Binder design against a MEDS domain protein

The target is a MEDS domain-containing protein from Solirubrobacter.

Target sequence: MDSALESAFPGAACPHVAVLLPTPAEVAPTLASFYALGAKRNGWLFHRSLAGHADTDRASLTAAGLDVAQLEADGRMVFSEIELTISVEDYVHAWEPEFEAALARGFDAAWWARFPIGPDAEIIERSVDYDRAWDDHFHDRPCVSLCLFIVGDLERDHRAAQLALTHDTVLSG

Starting minibinder sequence: SDEERKARIEALAEKLLEIVKPSGPEKLIESIKELAELAKKSKESPEIREEAKAVADETVDKAHEAGMGIEAILIIIQINQLV

Co-folded model of the target and the binder:
């Protein structure tokens, strides 16, 4: 890893940012802005989709103004589908070779995000375990992470609020 | 500034106590006060910061158990932002 990159991250943990959105309408524009910023900062863009939803996510980000087709063609953006039944260990390590390859290609950091976690209690419990393990594994690596929450989902299940609390920064959109 | 951060934490805690005190159990009130004190001190060491985050999580549990609504939960999140 380039020593200049290490100097730009002064030993700080991987930023694990939570954003609380008032409605679902803000999701795609917020993600598109996140990925556009990542592209501007020489980031490798990694979008985690639920199984079967990668094409829907591509379409949503494209409609929000992100040039997904060009980013993918340039090898700068990847969509990865996941089943939330995988182990915590597999979740953390499944994309690590691809992450390492991206750094070896000269990207300064990974910029990782997903569409927001819904109100399903089992998904929330799994997501807490995944996020904690992710942060434990990547906090000192060049990885920028964004998690989105919809305020209405917090009203239905307080465990989504507890998941937001595991993040170093919580921003209101 | 650190003084503005601490003042904001205190204001949020007072607002939260106003919501909670009419019906809230003493353990929730105590947890809110502990959270506010730890949050104000959180920049002093990583250990205090981690304790503040743990108490924030516990305070959400206690608020939920006490039947508090989303306004209370959002204030706890806002305090945690300042940790």
């Amino acid at each position: 890893m380039d020593s200049a990159l290490e100097s730009a991250f002064p030993g700080a943990a991987c930023p694990h940012v939570a954003v609380l959105l008032p409605t679902p309408a803000e999701v795609a524009p917020t993600l598109a802005s996140f990925y556009a910023l990542g592209a501007k900062r020489n980031g490798w863009l990694f979008h985690r989709s639920l199984a079967g939803h990668a094409d829907t996510d591509r379409a949503s980000l494209t409609a929000a103004g992100l040039d997904v087709a060009q980013l993918e063609a340039d090898g700068r953006m990847v969509f990865s589908e996941i089943e939330l039944t995988i182990s915590v260990e597999d979740y953390v390590h499944a994309w690590e070779p691809e992450f390492e390859a991206a750094l070896a290609r000269g990207f300064d950091a990974a910029w990782w995000a997903r569409f927001p976690i819904g109100p399903d209690a089992e998904i929330i419990e799994r997501s807490v375990d995944y996020d904690r393990a992710w942060d434990d594994h990547f906090h000192d690596r060049p990885c920028v992470s964004l998690c989105l929450f919809i305020v209405g989902d917090l009203e239905r299940d307080h465990r989504a609020a507890q998941l937001a609390l595991t993040h170093d920064t919580v921003l209101s959109g | 500034s650190d003084e503005e951060r601490k003042a904001r934490i205190e204001a949020l805690a007072e607002k939260l106590l106003e919501i909670v005190k009419p019906s809230g159990p003493e353990k929730l009130i105590e947890s809110i006060k502990e959270l506010a004190e730890l949050a104000k001190k959180s920049k002093e060491s990583p250990e205090i910061r981690e304790e503040a985050k743990a108490v924030a999580d516990e305070t959400v549990d206690k608020a939920h158990e006490a039947g508090m609504g989303i306004e209370a939960i959002l204030i706890i999140i806002q305090i945690n932002q300042l940790v």

All structures and binding outcomes described here are computed predictions, not experimental measurements.

The first design carries D57Q+V60H+I70D and ranks worse than the starting binder, which remains the reference. In that reference, Asp57 hydrogen-bonds to the target's Gln162, Val60 rests against target His158 and Gln162, and Ile70 lies against target Leu154 and Glu155. The variant cannot be placed reliably on the target. An aspartate beside a leucine and a glutamate is plausibly unfavorable, but any of the changes could be responsible.

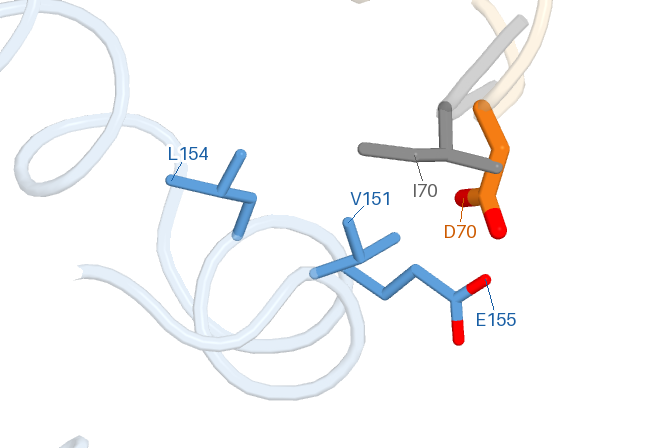
I70D, laid onto the earlier design's pose, near target Val151, Leu154 and Glu155, with the old side chain gray, the new one orange and target residues blue. The close-ups each come from a single predicted structure, whose polar contacts are dashed; the text follows the consensus of the predictions, so the two can differ.

With A56R, predicted binding is reduced. Ala56, on the binder's third helix, only grazes the target's Leu165, and the arginine variant has no dependable docking position. A long, charged side chain may be hard to accommodate beside that leucine.

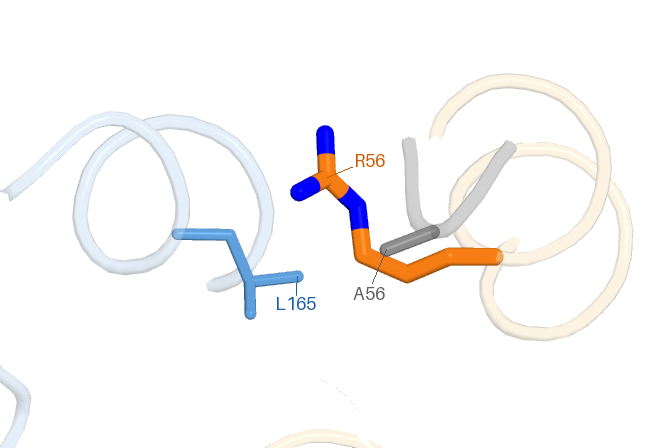
A56R beside target Leu165.

The combination H64Y+I76W+I77M ranks lower. In the reference, His64 meets the target's His158, Ile76 brushes target Leu165, and Ile77 sits among target Leu20, Ala161, Leu165 and Val170. The variant's placement is uncertain, so the explanation can go no further than possible crowding by the new rings or disruption of the nonpolar patch.

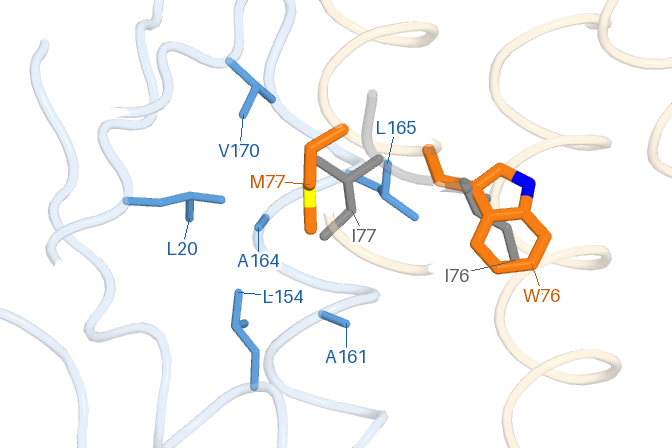
I77M and I76W with target Leu20, Leu154, Ala161, Ala164, Leu165 and Val170.

I70L improves predicted binding and becomes the reference. On the binder's fourth helix, the leucine exchanges isoleucine's contact with target Leu154 for one with Val151, stays against Glu155 and adds a hydrogen bond to it from the binder's backbone. The binder's Ile77 loses touch with target Ala161. Leucine is as large as isoleucine but branches farther from the main chain, so the gain probably reflects shape.

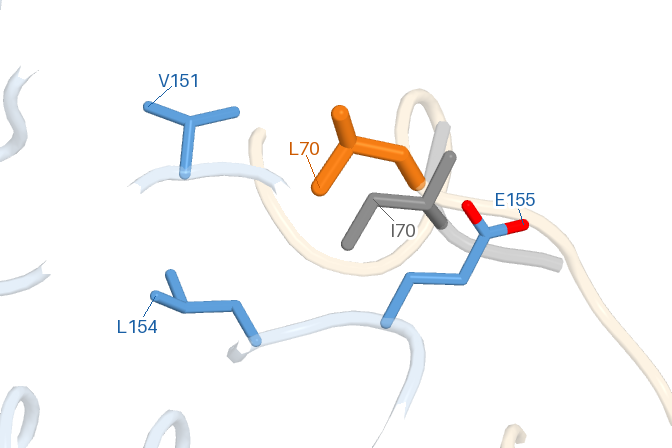
I70L with target Val151, Leu154 and Glu155.

The design with D57Q ranks worse and is set aside. The binder's Asp57 bonds to target Gln162 through both its side chain and its backbone. Glutamine replaces these with a hydrogen bond to the main chain of Gln162 and reaches target Leu165. In this setting, the extra reach apparently does not make up for the bonds given up.

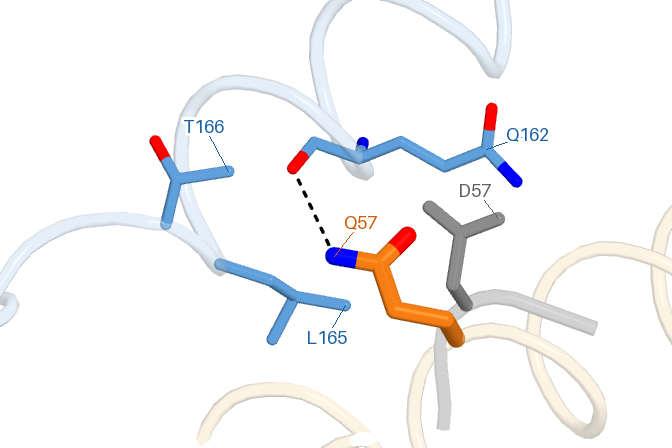
D57Q with target Gln162, Leu165 and Thr166.

K21L lowers the ranking. Lys21, in the binder's first helix, has no lasting contact with the target, yet the leucine variant cannot be docked with confidence. The contacts do not explain this result.

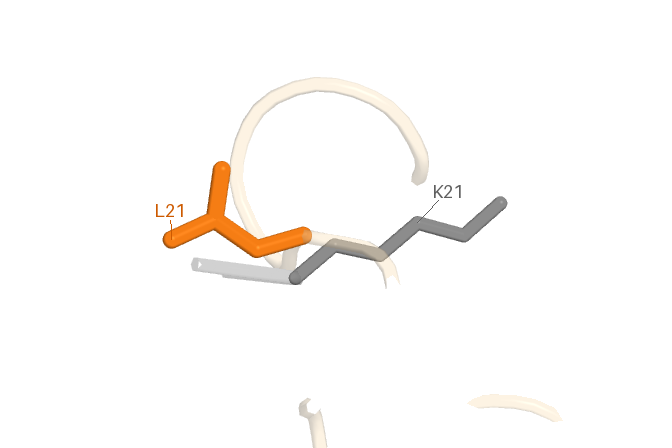
K21L, with no target residue close enough to be drawn.

Predicted binding is greatly reduced by I77Y. The binder's Ile77 lies against target Leu165 and Val170, and with tyrosine no trustworthy complex emerges. A rigid ring tipped with a hydroxyl is probably too bulky or too polar for this patch.

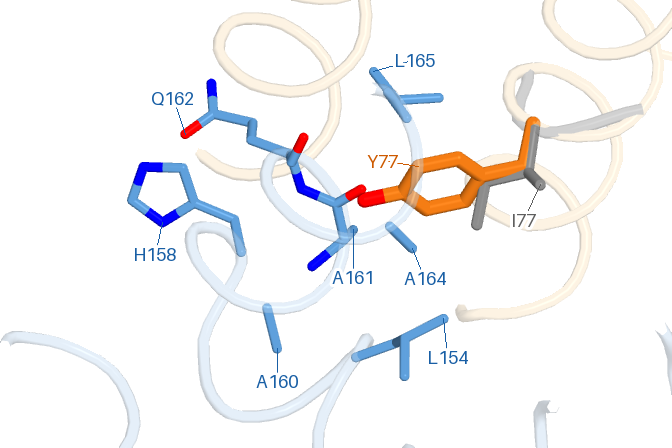
I77Y, laid onto the earlier design's pose, among target Leu154, His158, Ala160, Ala161, Gln162, Ala164 and Leu165.

D61K ranks better and is carried forward. The binder's Asp61 hydrogen-bonds to target His158 and Gln162, whereas lysine simply lies against His158. Giving up hydrogen bonds need not be costly, since exposed polar groups can bond to water instead. The target also has Glu155 and Asp157 nearby in sequence, so a positive charge may suit the region, although no salt bridge appears.

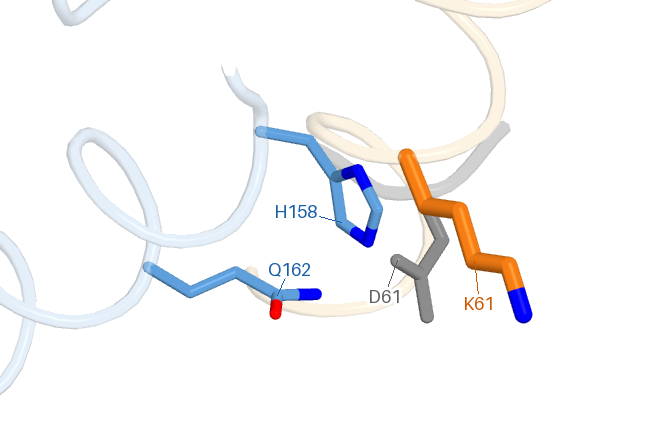
D61K with target His158 and Gln162.

D57A+I76L+N80W ranks far lower, and its position on the target is unresolved. Alanine removes the side chain that bonds to target Gln162, and leucine alters a marginal contact with target Leu165. Tryptophan displaces the binder's Asn80, which touches Leu165 and hydrogen-bonds to its backbone. Losing these polar anchors may matter, but the effects cannot be separated.

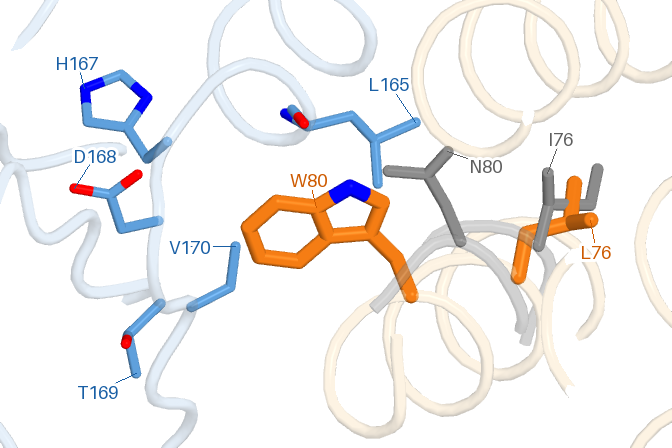
N80W and I76L with target Leu165, His167, Asp168, Thr169 and Val170.

For D57M+L70F+I77F, predicted binding is reduced. Each new side chain touches more of the target: Met57 adds Leu165 and Thr166, Phe70 adds Leu20, and Phe77 adds Leu20, Ala161 and Ala164. However, the side-chain hydrogen bond from binder position 57 to target Gln162 disappears, as does the backbone bond from position 70 to target Glu155. Broader nonpolar contact does not guarantee a better fit.

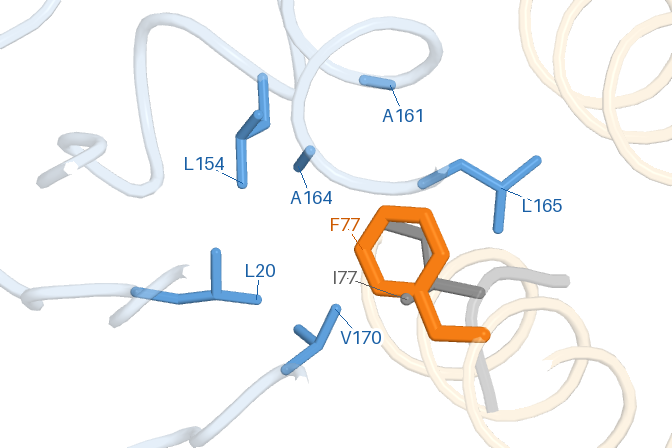
I77F among target Leu20, Leu154, Ala161, Ala164, Leu165 and Val170.

D57Q, now made in the binder carrying Lys61, ranks far better and becomes the reference. Glutamine again bonds to the main chain of target Gln162 and reaches Leu165, but this time the binder's own backbone bond to Gln162 survives. Elsewhere, binder Lys53 gains a salt bridge to target Asp168, and binder Ile73 settles against target Leu154 and Glu155. Only D61K distinguishes this design from the earlier D57Q variant. Positions 57 and 61 are about one helical turn apart, and releasing Gln162 from Asp61 may allow glutamine a better arrangement.

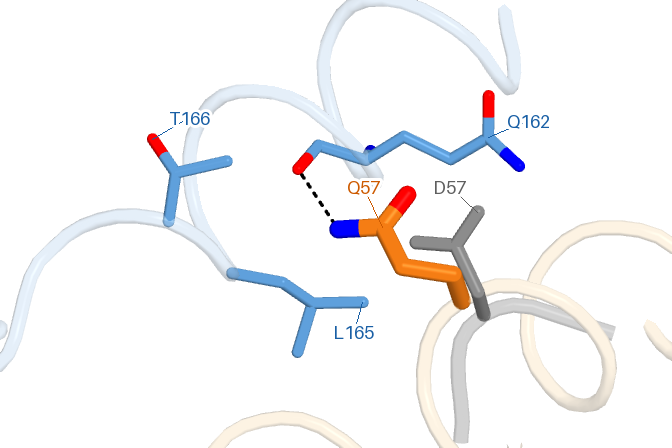
D57Q with target Gln162, Leu165 and Thr166.

The design carrying Q57V+K61R+L70Y ranks worse. Valine loses glutamine's side-chain bond to the target backbone and its contact with Leu165. Arginine meets target His158 as lysine does, while tyrosine adds target Leu20 and Leu154. The binder's Ile73 leaves Leu154, and its Arg49 and Lys53 lose their salt bridges to target Asp168. The ring may displace neighboring packing, though no change is tested alone.

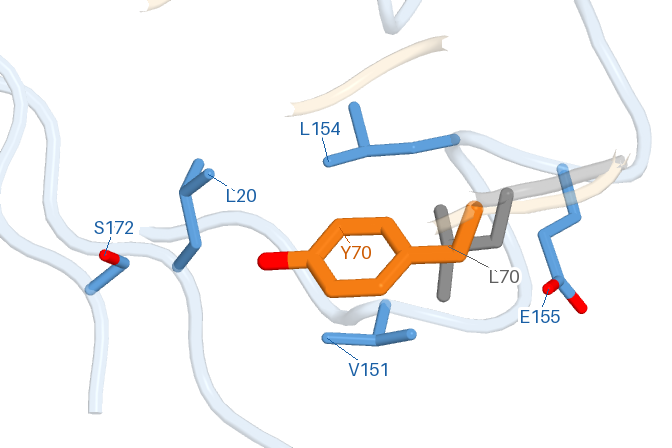
L70Y with target Leu20, Val151, Leu154, Glu155 and Ser172.

G69R+L70N+I77A sharply reduces predicted binding and leaves no reliable model of the complex. The binder's Gly69 is a loop residue skimming target Glu155. Leu70 covers target Val151 and Glu155, and Ile77 covers target Leu165 and Val170. Making one of these anchors polar and truncating the other probably strips away useful packing, and arginine may also strain the loop.

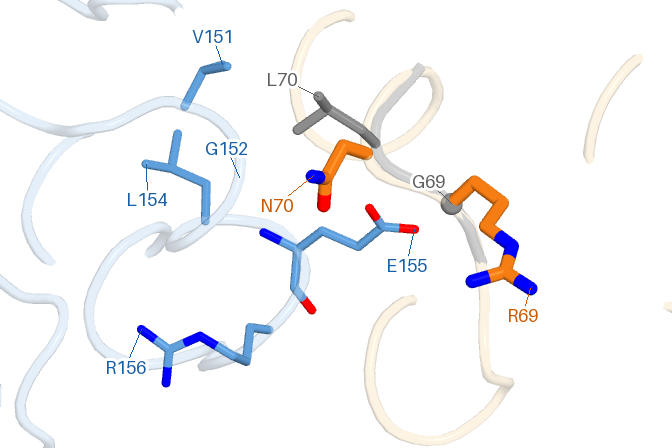
L70N and G69R, laid onto the earlier design's pose, near target Val151, Gly152, Leu154, Glu155 and Arg156.

With Q78E, the design ranks lower. Neither glutamine nor glutamate at this position in the binder's fourth helix holds a contact with the target. The salt bridges from binder Arg49 and Lys53 to target Asp168 vanish, suggesting an indirect effect.

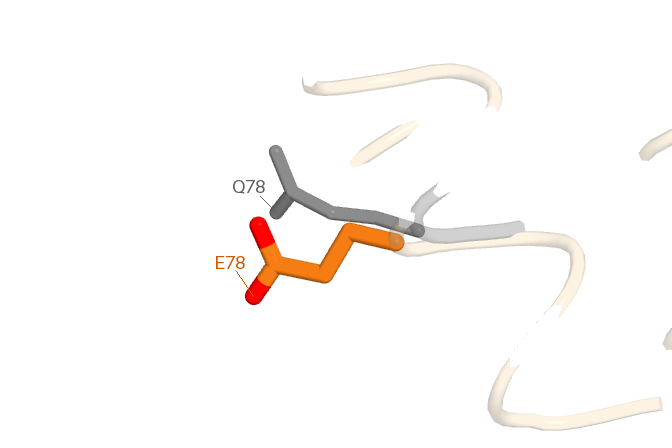
Q78E, with no target residue close enough to be drawn.

G69Y ranks far worse. Tyrosine loses even glycine's faint contact with target Glu155, the salt bridges to target Asp168 break, and binder Ile73 leaves target Leu154. Glycine permits backbone angles that other residues resist, so it may be needed to shape the loop leading into the fourth helix.

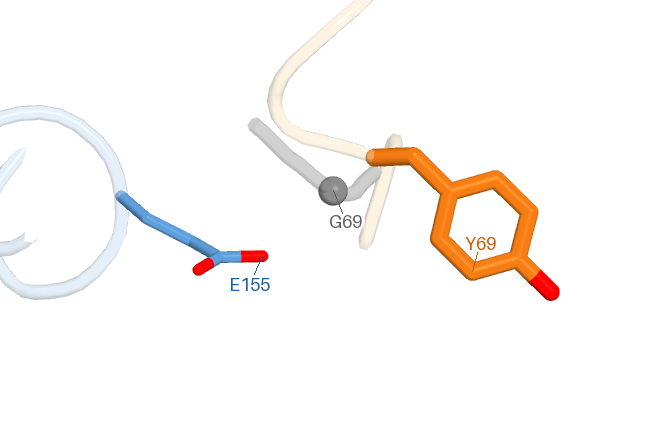
G69Y near target Glu155.

V60W greatly reduces predicted binding. In the current reference, Val60 fits against target Ala161 and Leu165, and the tryptophan variant finds no convincing placement. The indole is probably too large for this spot between the helices.

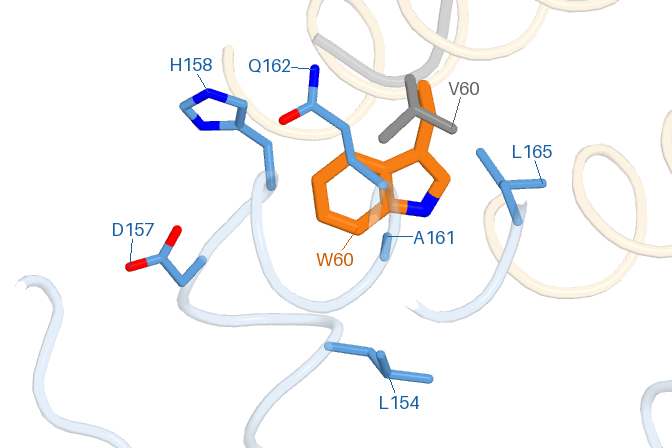
V60W among target Leu154, Asp157, His158, Ala161, Gln162 and Leu165.

L35F+K62Y+Q78E ranks higher and becomes the reference. None of these binder positions keeps a contact with the target, before or after. The salt bridges to target Asp168 are lost, along with the contact between binder Gln57 and target Leu165, so the interface does not explain the gain. Since Q78E alone ranks lower, the aromatic changes may act through the binder's own fold, separately or together with it.

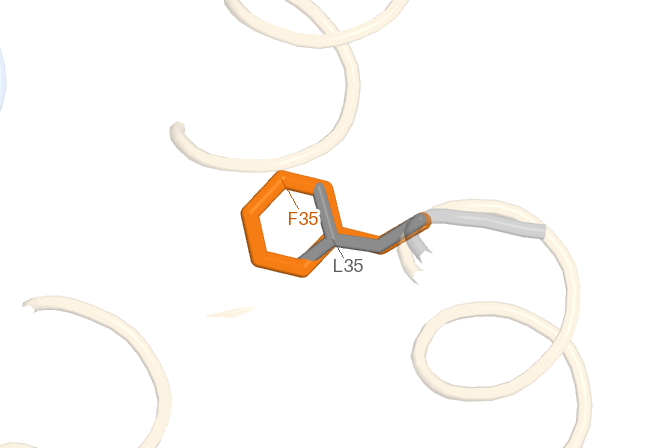
L35F, with no target residue close enough to be drawn.

The design with Q57M+H64Y+L70Y ranks far lower. Methionine touches target Leu165 but cannot make glutamine's side-chain bond to the backbone of Gln162. Tyr64 adds target Asp157 but loses histidine's bond to the backbone of Glu155, and Tyr70 meets the same residues as leucine. Binder Arg49 regains its salt bridge, while binder Val60 leaves target Ala161 and binder Ile73 leaves target Leu154 and Glu155. The lost bonds and packing plausibly outweigh the additions.

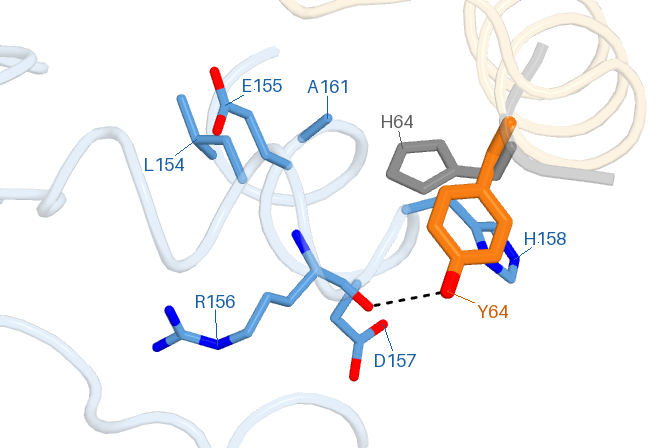
H64Y with target Leu154, Glu155, Arg156, Asp157, His158 and Ala161.

The best design overall carries L35F+D57Q+D61K+K62Y+I70L+Q78E. It ranks far better than the starting binder, and its interface is predicted with confidence.

Final sequence: SDEERKARIEALAEKLLEIVKPSGPEKLIESIKEFAELAKKSKESPEIREEAKAVAQETVKYAHEAGMGLEAILIIIEINQLV

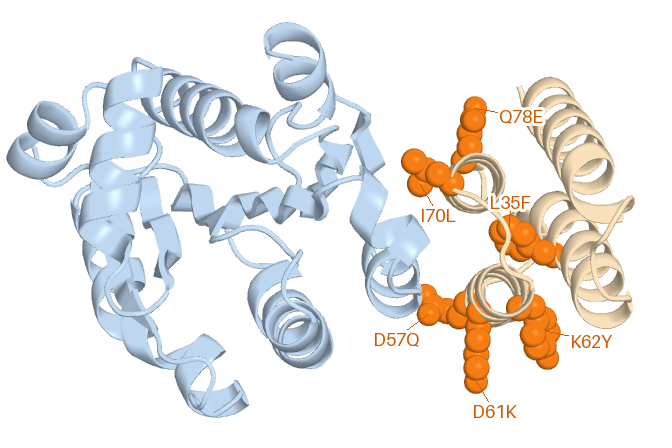
The whole final complex, with the target pale blue, the binder pale orange and the side chains that differ from the start as orange spheres.

The predictions favor a binder that lays small and medium aliphatic side chains from its third and fourth helices along this target. Binder Ala56 and Val60 meet target Leu165, with Val60 also reaching Ala161 and Gln162. Binder Leu70, Ile73 and Leu74 together cover target Val151, Leu154 and Glu155, and binder Ile77 covers target Leu165 and Val170.

Around this packing, the favored polar side chains bond to the target's backbone: binder Gln57 to Gln162, His64 to Glu155, Asn80 to Leu165 and Gln81 to Val170. Lysine is preferred to aspartate at binder position 61, beside target His158, and glutamine at 57 helps only once that lysine is present. Salt bridges to target Asp168 appear dispensable.

The predictions argue against arginine at binder position 56, leucine at 21, tryptophan at 60 and tyrosine at 69 or 77. Polar or aromatic replacements at 70 also accompany lower rankings, though only in combined changes. At this interface, the models prefer a close fit to added bulk.